The target was a PepSY domain-containing protein from Paracoccus pantotrophus.

Target sequence: GGRLLPRAEVRARLHDTQPGRVIEVDLDDEDGMMIYEAELATPDGRLIEVEIDAASGRILALDEEDGD

Starting minibinder: SEEIKQIYLLLRNGQITVEKELKKNGDPKKAAKKWITFLKAIIDSPDESIRKKAKKLLKEVKKPKDDPNLDKSFYENYKDSYQELIDEAKKLQ

Folding the sequences together gives this model.
Amino acid sequence: GGRLLPRAEVRARLHDTQPGRVIEVDLDDEDGMMIYEAELATPDGRLIEVEIDAASGRILALDEEDGD
Amino acid sequence: SEEIKQIYLLLRNGQITVEKELKKNGDPKKAAKKWITFLKAIIDSPDESIRKKAKKLLKEVKKPKDDPNLDKSFYENYKDSYQELIDEAKKLQ
Repeated sequence: GGRLLPRAEVRARLHDTQPGRVIEVDLDDEDGMMIYEAELATPDGRLIEVEIDAASGRILALDEEDGD
Repeated sequence: SEEIKQIYLLLRNGQITVEKELKKNGDPKKAAKKWITFLKAIIDSPDESIRKKAKKLLKEVKKPKDDPNLDKSFYENYKDSYQELIDEAKKLQ
């Protein structure tokens, strides 16, 4: 079987390592690569988008939305 | 309270982010996705009125997200309802 990290484990890791609260974690297939796409809300009202390799848990991309 | 202040900031930043996405890239699907995420961030609001209005608006904004003909008119259709949320949160903070 696959060796993807469970969504709940990814959510917990994000909660522990990134600022803010986790809004959503979705599993996606990008041309055969399984990734989690996560959205977090910071205390100052910004969104953070994080892409995570679903097998390894490595952060692949991190993008912050600027509301100003 | 700190929670209501965060809700207000999320709402205001959501409006700015969506307008910026539409102006910069003209991509209504990406703008709608971002707007949905901001709304999802506030549906657990401690204020009952904000929570109920946010859930109602989220339901409406989600309806057109899969429409292949989606254009920026979706924003015009719902921006006033979203502004009511902003105004309400601003008053409560």

All structures and binding effects described here are computational predictions, not measurements.

## Variant 1: Q6->E and T37->V

Binder Q6 hydrogen-bonded to the target's T42 backbone and rested against P43, while binder T37 lay on target E39 and L47. Editing both was predicted to hurt binding. The variant had no reliable placement on the target. Glutamate cannot donate a hydrogen bond as glutamine does, which may have mattered, but neither edit was isolated.

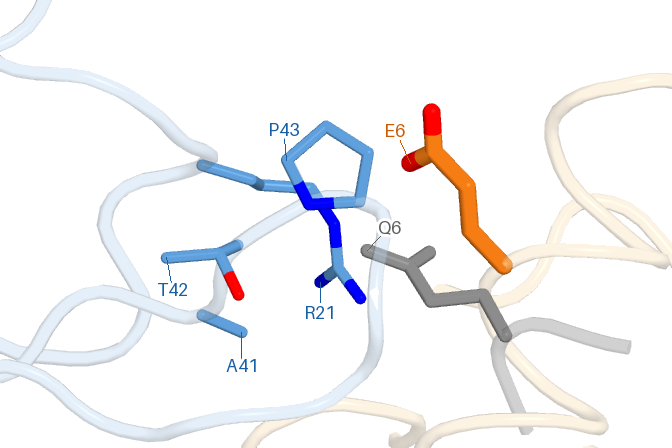
Q6->E near target R21, T42 and P43, with the old side chain gray, the new one orange and target residues blue. Here and below, any dashes link polar atoms that lie close in one sampled model; the text goes by what most predictions agree on, which may be fewer bonds.

## Variant 2: Q6->P and K40->R

Binder Q6, the partner of target T42 and P43, was edited along with K40, which formed a salt bridge with target E24. The pair amounted to a large loss for predicted binding, and the docking became uncertain. Arginine kept the charge, so proline was the likelier cause: it lacks a polar side chain and disrupts helices.

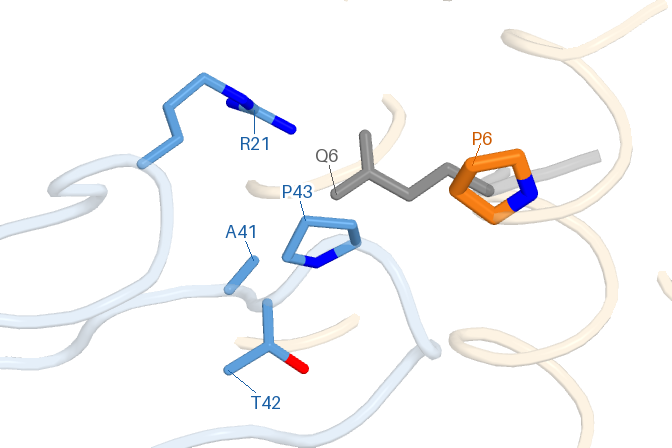
Q6->P near target T42 and P43.

## Variant 3: K40->E

This edit reversed the charge of the binder lysine paired with target E24. K40->E weakened predicted binding, leaving no dependable model of the complex. It probably turned attraction to E24 into repulsion.

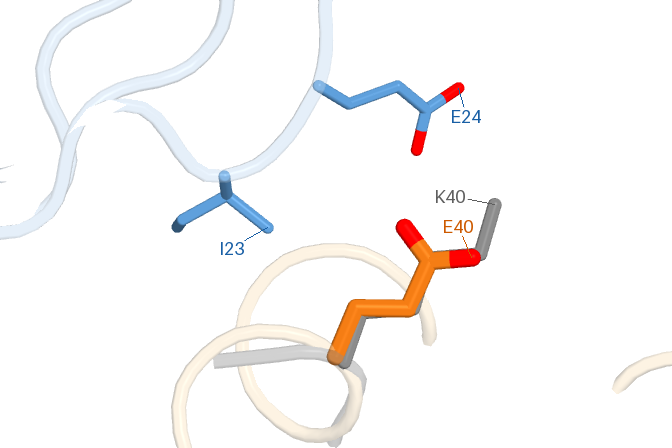
K40->E near target I23 and E24, with the variant laid onto the parent's pose.

## Variant 4: K33->Y and F38->N

Binder K33 only grazed target E37, whereas binder F38 sat against target L47. These edits were expected to hurt binding, and the binder's position was unresolved. Polar asparagine was plausibly a poor partner for leucine, though losing a positive charge near E37 could also have contributed.

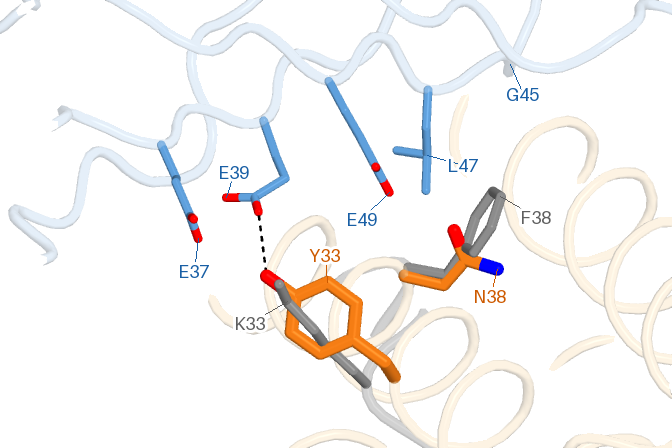
K33->Y and F38->N near target E37, E39 and L47.

## Variant 5: Q6->N and I7->V

Both edits shortened side chains in the binder's first helix, where Q6 met target T42 and P43 and I7 brushed target R21. Together they were a gain for modelled binding, and this variant became the parent.

N6 kept the old contacts and added hydrogen bonds to target R21 and the P43 backbone; V7 had no persistent partner. The shorter amide seemed to fit this site better, although the credit could not be separated.

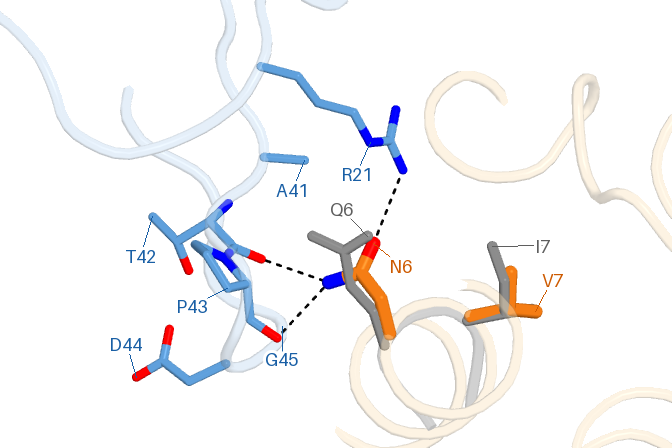
Q6->N and I7->V near target R21, T42 and P43.

## Variant 6: N6->H and A41->I

Binder N6 bonded to target R21, T42 and P43. Binder A41 lay against target I23 and hydrogen-bonded to R21 through its backbone. Enlarging both sharply weakened predicted binding, and no trustworthy arrangement emerged. Histidine may have been unable to match the amide's geometry, and isoleucine may have crowded a close approach.

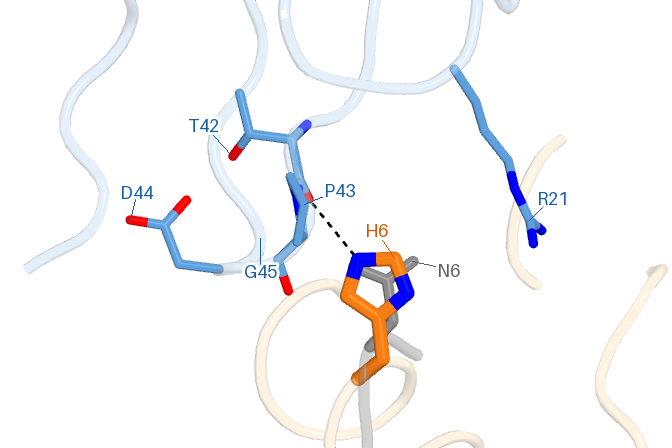
N6->H near target R21, T42 and P43.

## Variant 7: F38->W

Binder F38, which covered target L47, received a larger ring. Predicted binding hardly changed, so the parent stayed. W38 reached target R46 and E65 as well as L47, but binder N6 lost its bond to R21 and binder K34 no longer lay against E65. Gains and losses may have cancelled.

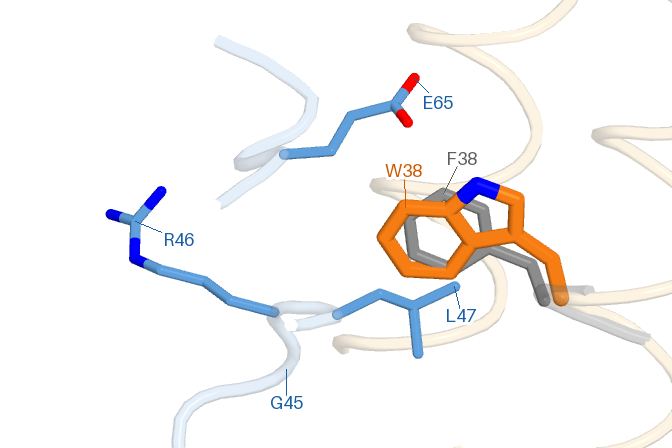
F38->W near target R46, L47 and E65.

## Variant 8: L9->K and I16->L

Binder L9 rested on target D44, and binder I16 on target G67. Replacing them was a loss for computed binding. Both new residues kept the same partners, and K9 formed no salt bridge with D44. The contacts did not explain the decline.

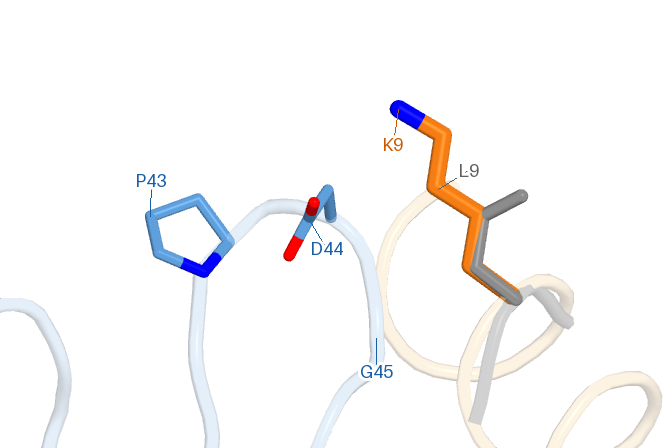
L9->K near target P43, D44 and G45.

## Variant 9: T17->V and T37->L

Binder T17 touched target E65, and binder T37 touched target E39 and L47. Making both nonpolar strengthened predicted binding, and the edits were carried forward.

V17 now lay against target D66, while L37 kept its predecessor's partners. Nonpolar groups may have covered L47 and the carbon portions of the acidic side chains better. Leucine also favors helices more than threonine does. Either edit could have been responsible.

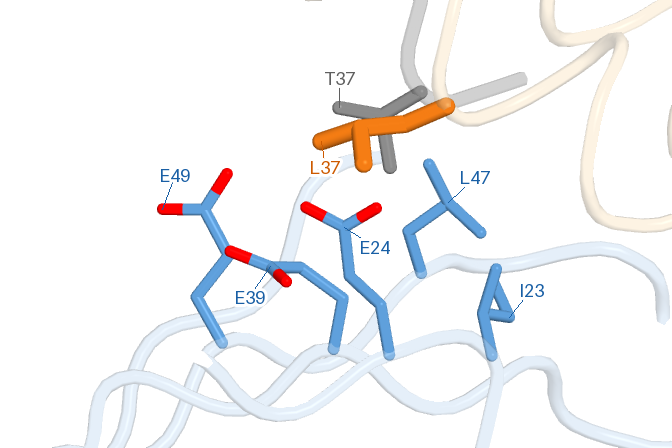
T37->L near target E39 and L47.

## Variant 10: L10->V and V17->G

Binder L10 fitted against target A41 and G45, and binder V17 against D66. Shrinking both was predicted to hurt binding badly, and the complex could not be modelled with confidence. Valine may have fallen short of those small target residues, while glycine removed a side chain and probably loosened the helix.

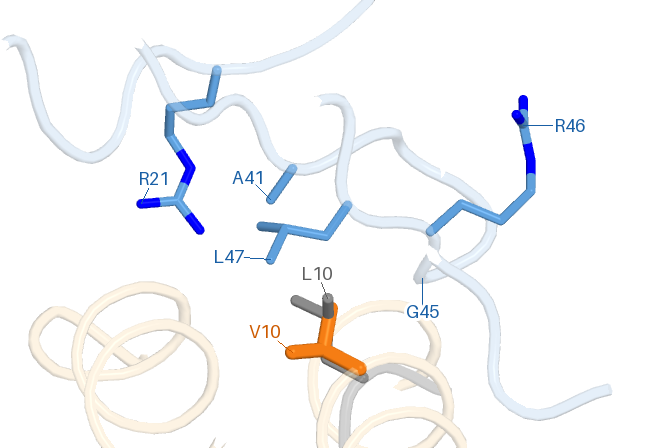
L10->V near target A41 and G45.

## Variant 11: L9->A and A41->D

Binder L9 contacted target D44, while binder A41 sat by target I23 and R21. This combination was a large loss for predicted binding, with no settled docking. Alanine offered D44 less surface, and aspartate would have put charge against nonpolar I23. As in variant 6, position 41 may have lacked room, but it was not edited alone.

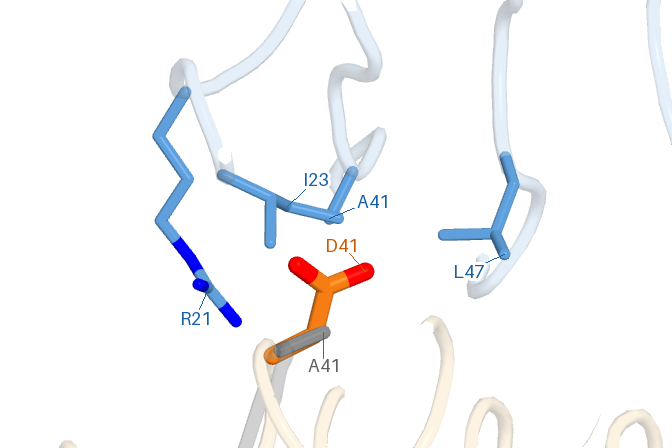
A41->D near target R21 and I23, with the variant laid onto the parent's pose.

## Variant 12: I16->K and E21->L

Binder I16 leaned on target G67, and binder E21 had no lasting target contact. The edits strengthened modelled binding, giving a new parent.

K16 stayed against G67 and formed a salt bridge with target D68. L21 found no regular partner, but binder N13 and V17 gained packing against target G45 and E65, respectively. Both edits made the binder more positive, which probably suited this acidic target.

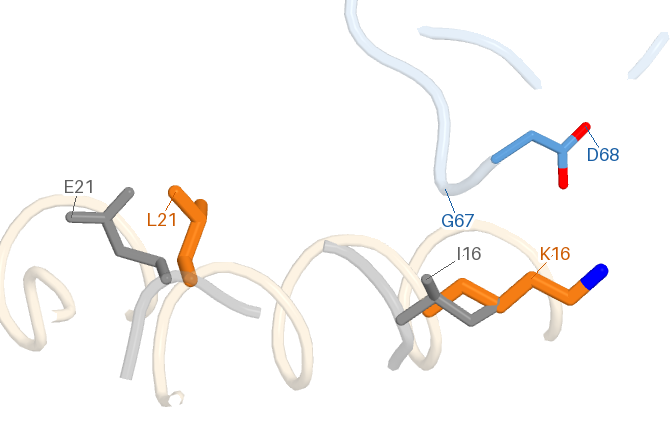
I16->K and E21->L, with target G67 and D68.

## Variant 13: E2->P

Binder E2, at the start of the first helix, made no sustained contact with the target. Replacing it left predicted binding about the same, and the edit was not kept. P2 also stayed clear of the target, and proline is often tolerated in a helix's first turn.

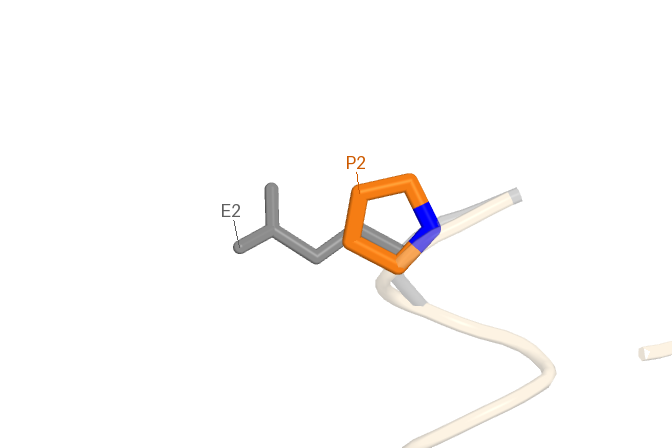
E2->P, with no target residue close enough to draw.

## Variant 14: K23->Y

Binder K23 also had no stable partner on the target. Tyrosine there was a gain for predicted binding and passed into the parent.

Y23 made no regular contact either. However, binder K20 gained a salt bridge and backbone hydrogen bond with target D66, and settled against G67. Binder K16, K34 and L37 lost packing against target G67, E65 and L47, respectively. The benefit appeared indirect, perhaps from a shift in how the first helix sat.

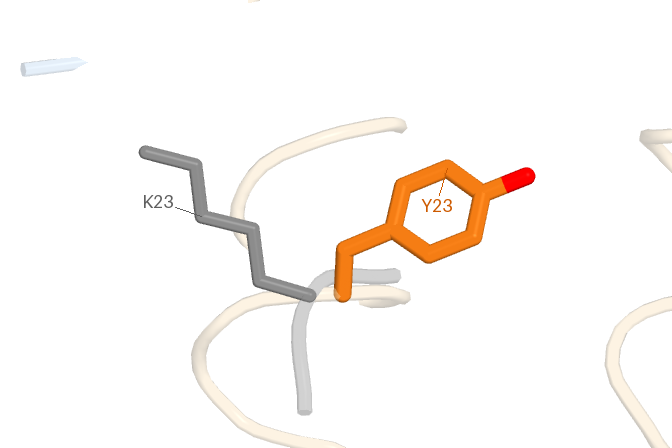
K23->Y, with no target residue close enough to draw.

## Variant 15: L37->V and F38->V

Binder L37 now lay on target E24 and E39, and F38 on target L47. Trimming both left computed binding essentially as it was, and the parent stood.

V37 touched target I23 and E39, and V38 still reached L47. Binder K34 gained salt bridges with target E39 and E49, while binder N13 lost its bond to the D44 backbone and its packing on G45. Smaller nonpolar residues seemed sufficient here, casting doubt on T37->V as the cause of variant 1's decline.

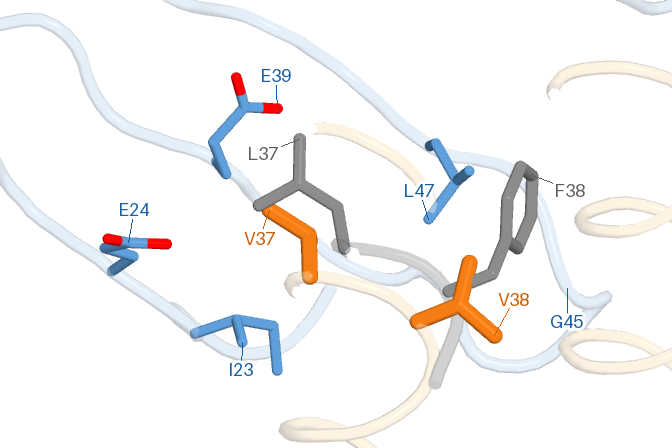
L37->V and F38->V near target I23, E39 and L47.

## Variant 16: N6->S and K40->E

Binder N6 held target R21, T42 and P43, and binder K40 paired with target E24. Editing both was expected to hurt binding severely.

S6 engaged only P43, and E40 sat near the like charge of E24. Binder V17 lost target E65 and D66, and binder K20 its bond to the D66 backbone, although K34 gained salt bridges. K40->E had been unfavorable alone, and serine's shorter reach probably added to the cost.

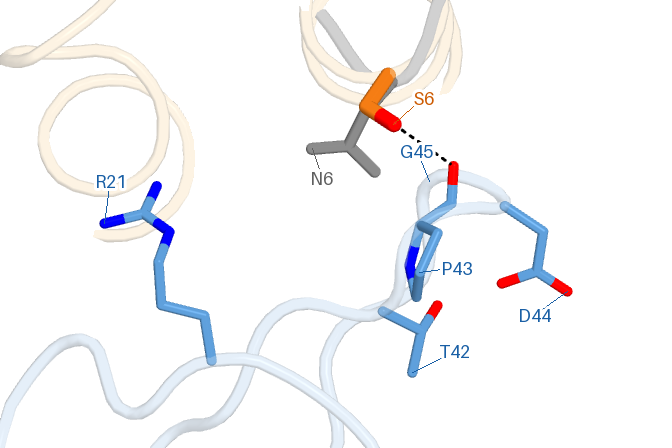
N6->S near target R21, T42 and P43.

## Variant 17: V17->E and L21->F

Binder V17 rested on target E65 and D66, and binder L21 had by now come against E65. These edits weakened predicted binding and were dropped.

E17 placed negative charge near E65, and F21 had no consistent contact. Binder K20 lost interactions with target D66, G67 and D68, while binder K34 paired with E65 and L37 regained L47. Repulsion may have displaced the acidic tail, though phenylalanine's share was unknown.

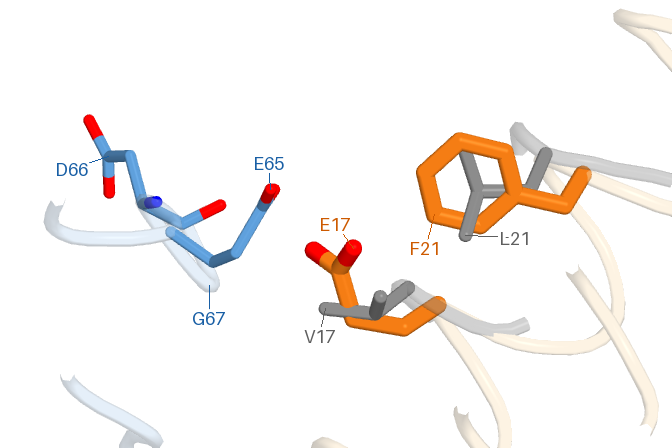
V17->E and L21->F near target E65, D66 and G67.

## The best design and what the target wanted

Variant 14 was the best overall, carrying Q6->N, I7->V, I16->K, T17->V, E21->L, K23->Y and T37->L. Its predicted binding was far better than the starting design's, and its interface was modelled with confidence.

Final sequence: SEEIKNVYLLLRNGQKVVEKLLYKNGDPKKAAKKWILFLKAIIDSPDESIRKKAKKLLKEVKKPKDDPNLDKSFYENYKDSYQELIDEAKKLQ

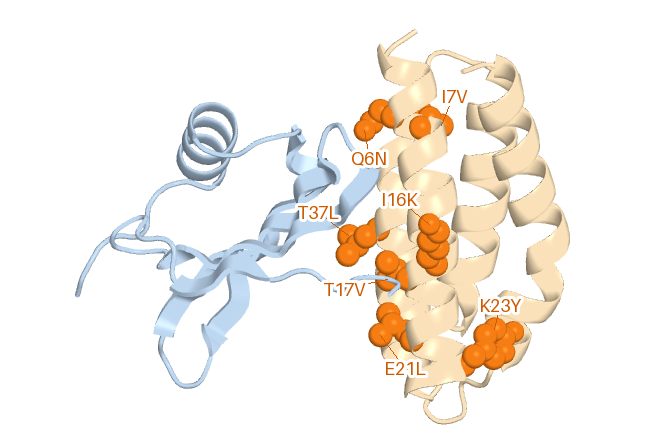
The whole final complex, with the target pale blue, the binder pale orange and side chains that differ from the start as orange spheres.

Along the binder's first helix, the predictions favored a short amide at position 6 for target R21 and the T42 and P43 backbone. Leucines at 9 and 10 covered target D44, A41 and G45, and N13 bonded to the D44 and G45 backbone. At the target's acidic tail, E65 to D68, they favored nonpolar residues at binder 17 and 21 beside lysines, chiefly K20, with tyrosine at 23 helping indirectly.

On the second helix, they favored nonpolar side chains of varying size at 37 and 38, over target E39 and L47, and alanine at 41 against target I23. Binder K30 and K40 supplied positive charge for target E65 and E24.

The clearest thing to avoid was negative charge at binder 40. Paired edits also argued, less directly, against acid or glycine at 17, replacing asparagine at 6, shrinking 9 or 10, a polar residue at 38, and bulk or charge at 41.